Client: How does an antibody grip a surface where exposed leucines lie among charged side chains, covering the greasy parts while giving the charges partners? The target is ketohydroxyglutarate aldolase from Actinomycetes.

Target sequence: MGSPLARYSVTVDDGHLSDLDAVASALRESGMQVERVLGSLGLITGSAPPDARPSLLAVEGVTSVDEQLRYSLPPPDAPVQ

Starting antibody Fv: VH: QVQLQESGPGLVKPSETLSLTCTVSGFSPGLNFYHWVRQAPGKGLEWLGVIDDNGRKQYNTPFTSRLTISVDTSKNQFSLKLSSVTAADTAVYYCARTDTSYNPHWGQGTLVTVSS VL: EIVLTQSPDFQSVTPKEKVTITCRASQSVSKLLHWYQQKPDQSPKLLIKHASELASGIPSRFSGSGSGTDFTLTINSLEAEDAATYYCQQDYPRIITFGQGTKLEIK

Predicted starting complex, target first:
């Protein structure tokens, strides 16, 4: 089964900042591979299949689930106009 | 491989503003988190604040009125301004960058002395 | 603010012995505790993340354990290059803090 994983940053509401371990556990149960909890910004980051996103958003204390979009700098030889 | 380098004046007069820039080189995909940490001579590490690529920020409580951290992603730079400095602000200032998997990279640190 | 108190402040140790450093948090930080090593005139270097995960490139003689308020860094067979100051650091809600540091010297 080769569903690709997407990388997400999950924002936790102020009322659950003292419960970040509980939120992280619920995210794991909903299919997220939690990689980092960043308490200073109220973020939990990691990866999950895209079809898990609605379940992550439903976790109590979660205010948003944002996919980490990849971006790249222009190639070194990018045209100068 | 990500590398960081602090730059700015090493001597600042009391009551003036300490201003530092950290230049980040190397590829950094995804969301980045940029920290300033300082260390007074012979003392421990003190976290000043964090800003991410989207401008979300948090400052350590004693510094909320004097500290500004900003990021310029087009220049791969982030900066620190600490106003109204005193001798107590003399320290080595480190910049650090980490990612969503908690892989930190630190600059070498730069000594800033506050003295008349 | 969460205060991290390390023990001991200083220890002089013999190579190849086991060293244990503790970090106690004033309130629970779950597993959001990290350990750094700092040698003189160098920037801090991550050893352990999230209480027990060994950072990339760090020798397996380093290990960490704990959750909540009580955490331990262990160096199972001390080497001369491990002479340094060690800091615990937490990233639980809003404000990051460091412990006061533990300085290890080699006899």
């Amino acid at each position: 089964m080769g569903s690709p994983l997407a990388r997400y940053s999950v924002t936790v509401d102020d009322g659950h900042l003292s419960d970040l371990d509980a939120v992280a556990s619920a995210l794991r149960e909903s299919g997220m591979q939690v990689e980092r909890v960043l308490g200073s910004l109220g973020l939990i980051t990691g990866s999950a299949p895209p079809d898990a996103r609605p379940s992550l958003l439903a976790v109590e204390g979660v205010t948003s689930v944002d996919e980490q979009l990849r971006y790249s700098l222009p190639p070194p030889d990018a045209p100068v106009q | 491989q990500v590398q960081l380098q602090e730059s700015g004046p090493g001597l600042v007069k009391p009551s003036e503003t300490l201003s530092l820039t950290c230049t980040v080189s190397g590829f950094s995909p995804g969301l980045n988190f940029y920290h300033w940490v300082r260390q007074a001579p012979g003392k421990g590490l003190e976290w000043l604040g964090v800003i991410d690529d989207n401008g979300r920020k948090q400052y350590n409580t004693p510094f909320t009125s004097r500290l500004t951290i900003s990021v310029d992603t087009s220049k791969n730079q982030f900066s620190l301004k600490l106003s109204s400095v005193t001798a107590a602000d003399t320290a080595v200032y480190y910049c650090a960058r980490t990612d969503t998997s908690y892989n930190p990279h630190w600059g070498q640190g730069t000594l800033v002395t506050v003295s008349s | 603010e969460i205060v991290l108190t390390q023990s001991p402040d200083f220890q002089s140790v013999t190579p190849k012995e086991k060293v244990t450093i503790t970090c106690r948090a004033s309130q629970s930080v779950s597993k959001l505790l990290h350990w750094y090593q700092q040698k003189p005139d160098q920037s801090p270097k991550l050893l352990i993340k999230h209480a027990s995960e060994l950072a990339s490139g760090i020798p397996s003689r380093f290990s960490g354990s704990g959750s909540g308020t009580d955490f331990t860094l262990t160096i199972n067979s001390l080497e001369a290059e491990d002479a340094a100051t060690y800091y615990c650091q937490q990233d639980y809600p809003r404000i990051i803090t460091f412990g006061q540091g533990t300085k290890l010297e080699i006899k």

Consultant: Every structure and outcome here is a prediction from modelled complexes, and none is measured. H: and L: mark the binder's heavy and light chains, and unprefixed residues are the target's. Numbering runs sequentially along each chain, with no antibody scheme. Each trial is compared with the best design so far, the parent sequence.

Client: What happens on changing H:phenylalanine 33 to tyrosine, in CDR-H1?

Consultant: The variant is inferior by the score and is dropped. H:Phe33 rests against Leu38, Leu41 and Leu43. The tyrosine cannot be placed reliably, but its hydroxyl may be costly to bury among leucines.

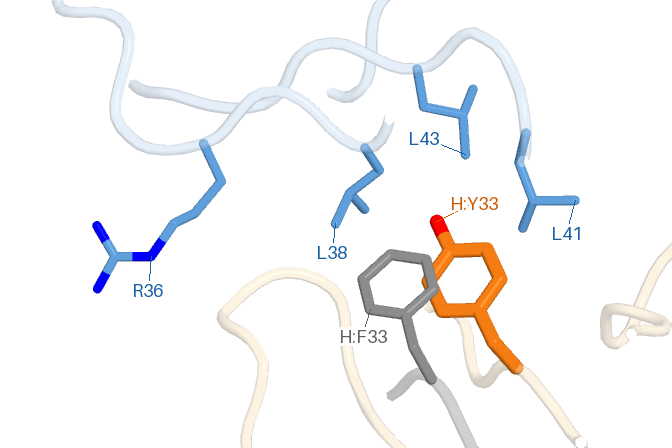
H:phenylalanine 33 to tyrosine near Leu38, Leu41 and Leu43, with the old side chain gray, the new one orange and target residues blue. Dashes in these pictures mark polar contacts in a single prediction; the discussion ignores those that don't recur across predictions.

Client: And L:leucine 32 to tyrosine, in CDR-L1?

Consultant: That is superior by the score and becomes the parent sequence. The ring keeps the leucine's contact with Val37 and adds a hydrogen bond to Asp21, while L:Tyr92 gains one to the Asp21 backbone. Tyrosine seems to suit this border between nonpolar and charged surface.

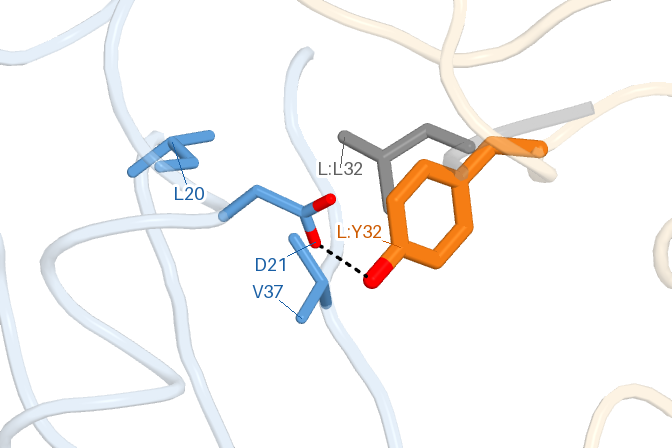
L:leucine 32 to tyrosine, with Leu20, Asp21 and Val37.

Client: What about H:aspartate 52 to serine together with H:arginine 56 to isoleucine, in CDR-H2?

Consultant: By the score, the pair is far inferior, so neither stays. H:Asp52 lies against Leu41 and H:Arg56 against Leu43, a reminder that charged residues also offer packing surface. The variant's geometry is uncertain, and the two effects cannot be separated.

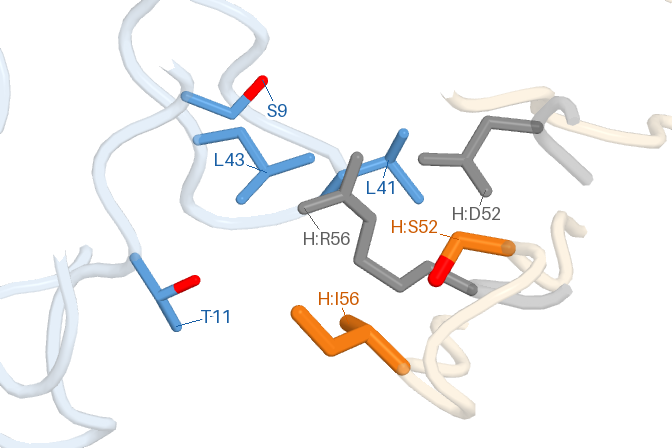
H:aspartate 52 to serine and H:arginine 56 to isoleucine, with Leu41 and Leu43.

Client: Suppose the only change is H:arginine 56 to tyrosine.

Consultant: It is far inferior by the score and is discarded. There is no dependable model of the new contacts. Perhaps a rigid ring cannot follow the path of arginine's flexible chain across Leu43.

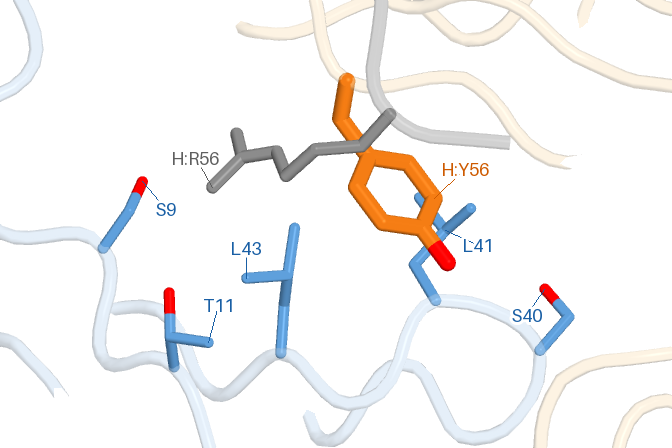
H:arginine 56 to tyrosine, with Ser9, Thr11, Leu41 and Leu43.

Client: How does H:tyrosine 102 to glutamate fare, in CDR-H3?

Consultant: This trial is inferior by the score, and the tyrosine stays. Its ring lies against Arg36. Glutamate could in principle pair with that charge, but its placement is unresolved, and the aromatic face may be the better partner here.

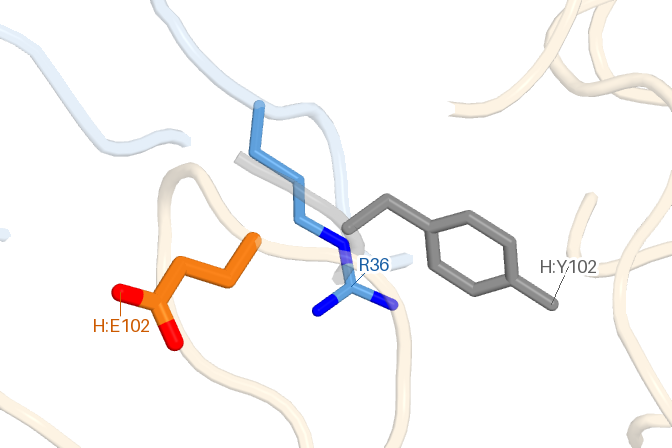
H:tyrosine 102 to glutamate beside Arg36, with the variant overlaid on the earlier design's pose.

Client: And L:tyrosine 92 to serine, in CDR-L3?

Consultant: Inferior by the score, leaving the parent sequence as it is. L:Tyr92 hydrogen-bonds to the backbone of Leu20 and Asp21 and leans on Leu20 and Val37. Serine's position is uncertain, but it is probably too short to do both jobs.

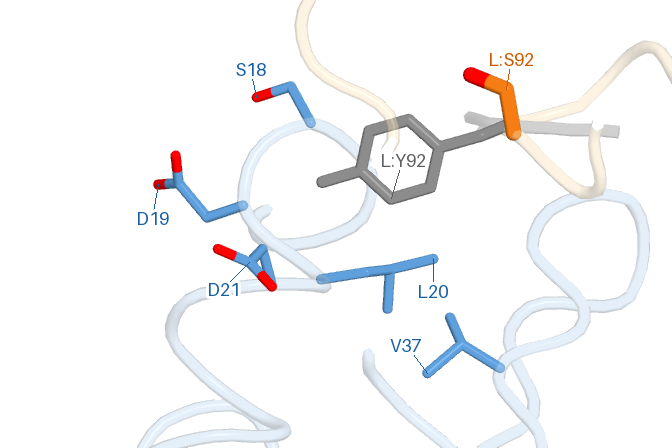
L:tyrosine 92 to serine, with Leu20, Asp21 and Val37.

Client: What comes of H:phenylalanine 27 to leucine plus H:threonine 98 to aspartate?

Consultant: The result is far superior by the score, and both enter the parent sequence. In CDR-H3, H:Thr98 only grazes Arg36, whereas H:Asp98 forms a salt bridge with it. In CDR-H1, H:Phe27 brushes Leu73, and H:Leu27 has no lasting target contact. The salt bridge is the likelier cause, though no trial isolates it.

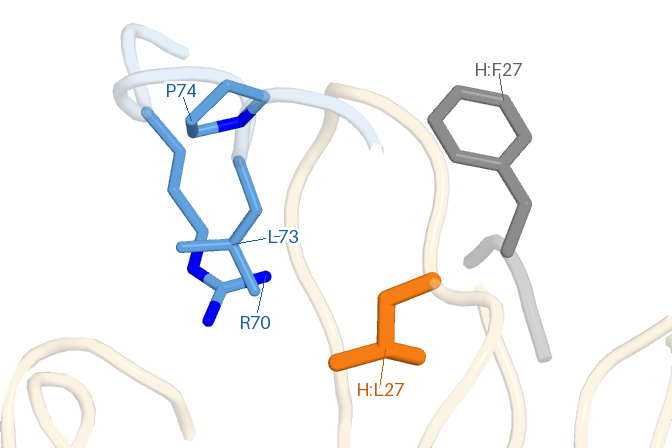
H:phenylalanine 27 to leucine, with Arg70, Leu73 and Pro74.

Client: What does H:arginine 56 to aspartate do?

Consultant: It gives a design that is inferior by the score and is set aside. Packing against Leu43 gives way to a faint touch on Leu41, which suggests that aspartate lacks the reach.

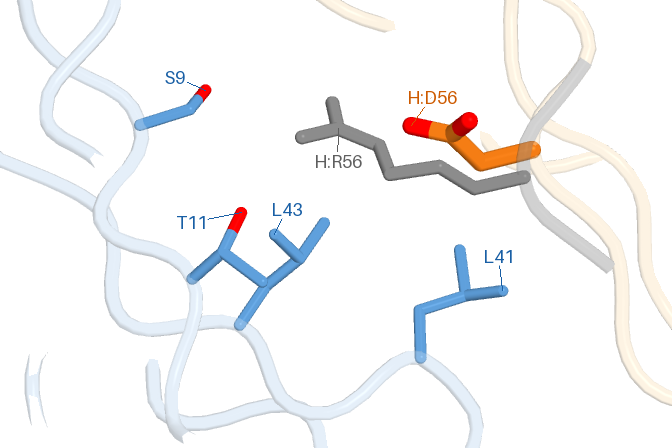
H:arginine 56 to aspartate, with Leu41 and Leu43.

Client: How about H:glycine 30 to tyrosine with H:glutamine 58 to histidine?

Consultant: They come out about level by the score and are not kept. In CDR-H1, H:Tyr30 meets Arg7, Gln68 and Leu69, where glycine has no steady contact, and H:Pro29 and H:Leu31 gain backbone hydrogen bonds to Arg70 and Gln68. In CDR-H2, H:Gln58 rests on Ser40, which histidine only skims, and elsewhere H:Thr100 loses a hydrogen bond to Glu35. Gains and losses may cancel.

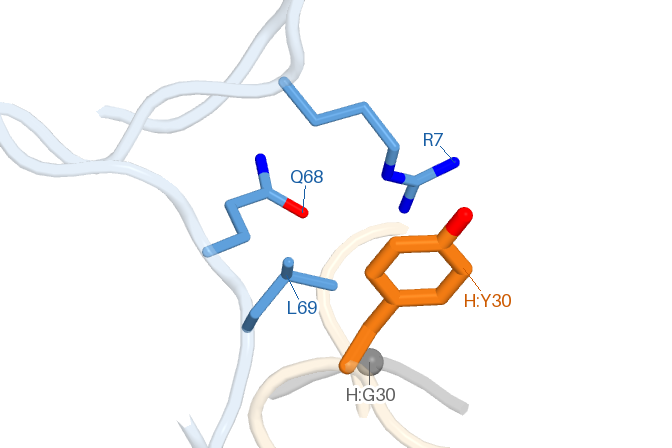
H:glycine 30 to tyrosine, with Arg7, Gln68 and Leu69.

Client: And H:serine 101 to histidine, in CDR-H3?

Consultant: By the score it is roughly equivalent, so serine remains. Its hydrogen bond to Glu35 is exchanged for packing against that residue, and H:Thr100 also loses its bond to Glu35. The ring's contact may make up the difference.

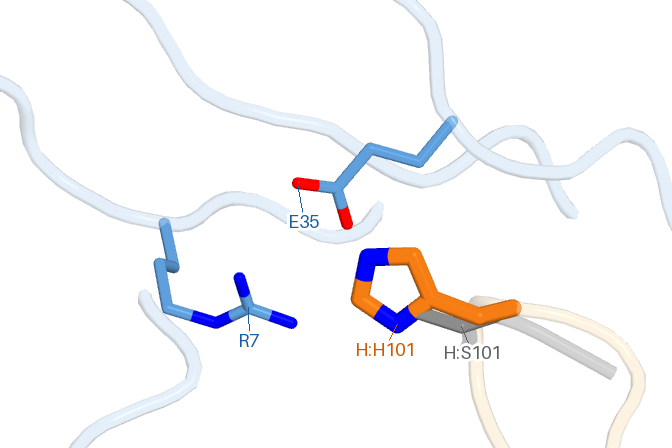
H:serine 101 to histidine, with Arg7 and Glu35.

Client: What about H:leucine 31 to isoleucine, in CDR-H1?

Consultant: Isoleucine is inferior by the score and is not adopted. Both side chains just brush Ser9 and Gln68, and H:Pro29 even gains contact with Tyr71. The contacts do not explain this result.

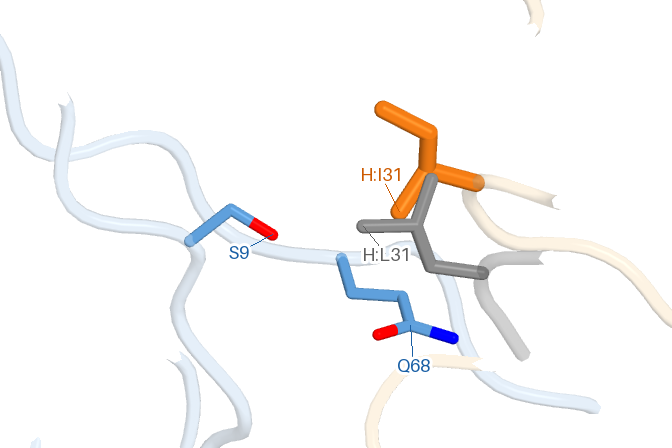
H:leucine 31 to isoleucine, with Ser9 and Gln68.

Client: Take H:threonine 100 to serine and H:asparagine 103 to isoleucine, both in CDR-H3.

Consultant: Together they are inferior by the score, and the parent sequence stands. H:Ser100 keeps threonine's hydrogen bond to Arg7 and its contact with Thr45, trading the bond to Glu35 for bonds to Gln68 and Thr45. Neither residue at H:103 steadily touches the target. The cost could lie in the missing methyl group or in loop shape, but the contacts do not settle it.

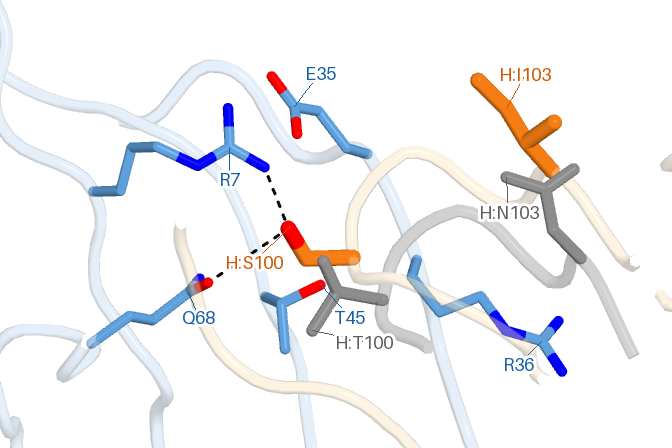
H:threonine 100 to serine and H:asparagine 103 to isoleucine, with Arg7, Glu35, Thr45 and Gln68.

Client: How does L:proline 93 to serine compare, in CDR-L3?

Consultant: Serine is superior by the score and joins the parent sequence. Proline only grazes Leu17 and Gly39, while L:Ser93 makes a backbone-to-backbone hydrogen bond with Ser40, plausibly because replacing proline frees an amide NH and relaxes the loop. Elsewhere, H:Thr100 gains a backbone bond to Thr45 and packing on Gln68 but loses its bond to Glu35. L:Ser30 settles against Asp21 as L:Tyr32 lets go of it.

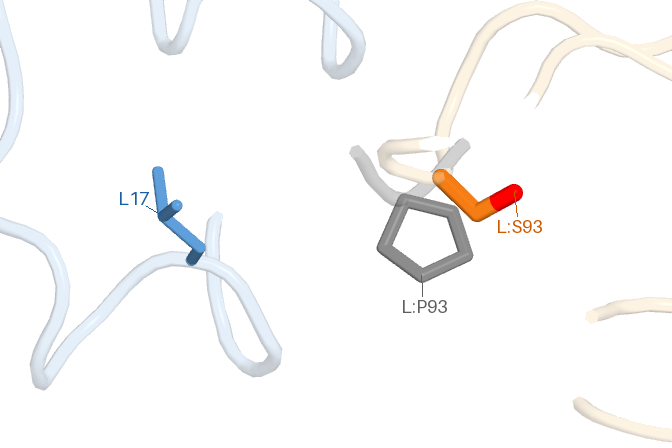
L:proline 93 to serine, with Leu17.

Client: And H:threonine 100 to isoleucine?

Consultant: The two are about equal by the score, so threonine is retained. Isoleucine gives up the hydrogen bonds to Arg7 and Gln68, but lies against Arg7 and Thr45 and preserves the backbone bond to Thr45. The hydroxyl appears dispensable.

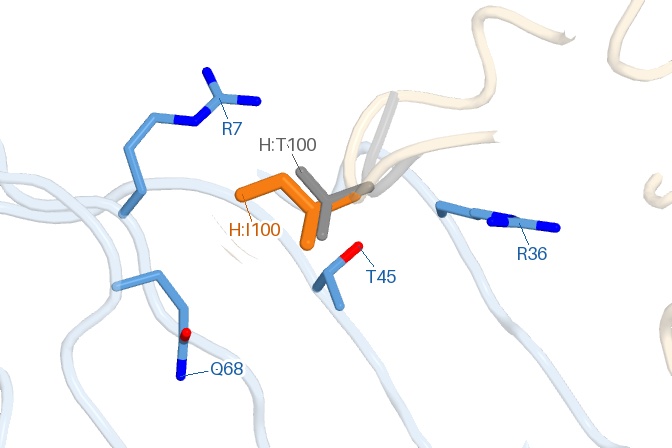
H:threonine 100 to isoleucine, with Arg7, Thr45 and Gln68.

Client: What follows from H:aspartate 52 to tryptophan?

Consultant: A design far inferior by the score, which is dropped. Tryptophan covers Leu43 as well as aspartate's partner Leu41, while H:Arg56 shifts from Leu43 to Leu41. The large ring may crowd the arginine out of a useful position.

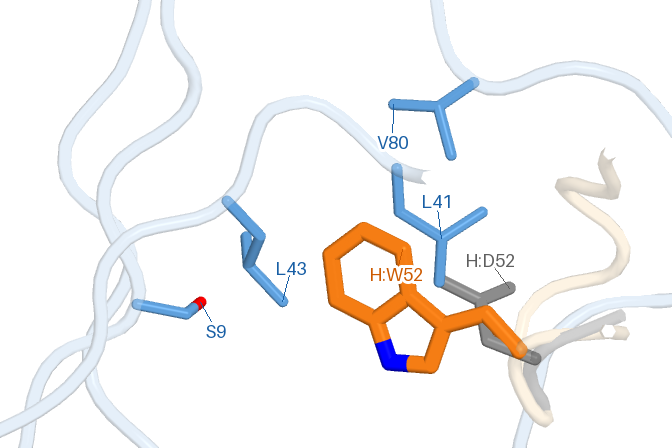
H:aspartate 52 to tryptophan, with Leu41 and Leu43.

Client: What about H:threonine 100 to valine?

Consultant: It is essentially tied by the score, and the parent sequence is unchanged. Valine has threonine's shape and keeps both the backbone bond to Thr45 and the packing on Thr45 and Gln68. As with isoleucine, losing the side-chain hydrogen bonds seems to cost little.

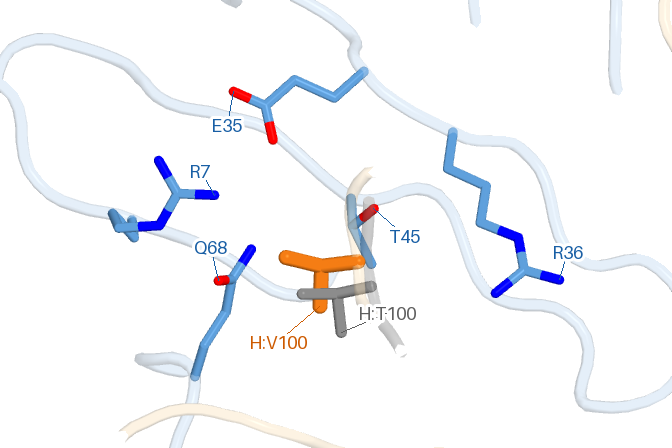
H:threonine 100 to valine, with Arg7, Thr45 and Gln68.

Client: Which design is best overall?

Consultant: The one carrying H:Leu27, H:Asp98, L:Tyr32 and L:Ser93. It is far superior to the start by the score, and its interface is modelled with confidence.

Final sequence: VH: QVQLQESGPGLVKPSETLSLTCTVSGLSPGLNFYHWVRQAPGKGLEWLGVIDDNGRKQYNTPFTSRLTISVDTSKNQFSLKLSSVTAADTAVYYCARDDTSYNPHWGQGTLVTVSS VL: EIVLTQSPDFQSVTPKEKVTITCRASQSVSKYLHWYQQKPDQSPKLLIKHASELASGIPSRFSGSGSGTDFTLTINSLEAEDAATYYCQQDYSRIITFGQGTKLEIK

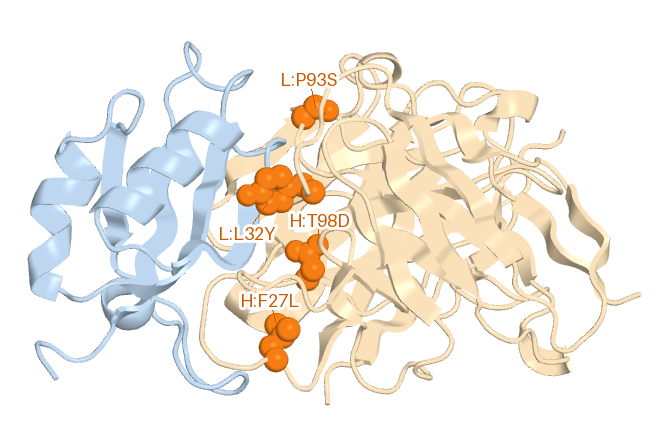
The final complex, with the target pale blue, the binder pale orange and side chains that differ from the start as orange spheres.

Client: So what does this target want from a binder?

Consultant: The predictions favor surrounding Arg36 with carboxylates at H:98 and L:91 and an aromatic ring at H:102. Over Leu38, Leu41 and Leu43, they favor phenylalanine at H:33, with compact H:Asp52 and long H:Arg56 alongside. Tyrosines at L:32 and L:92 suit the mixed surface around Val37: in the final model, L:Tyr32 hydrogen-bonds to Arg28 and L:Tyr92 to the backbone of Leu20 and Asp21. The backbone of L:91 and L:93 pairs with Gly39 and Ser40, with serine preferred to proline at L:93. At H:100, a beta-branched side chain serves whether polar or not.

The predictions argue against a hydroxyl at H:33, a bulky ring at H:52, isoleucine at H:31, replacing H:Arg56, and removing the rings at H:102 or L:92. Added contact alone does not reliably improve predicted binding.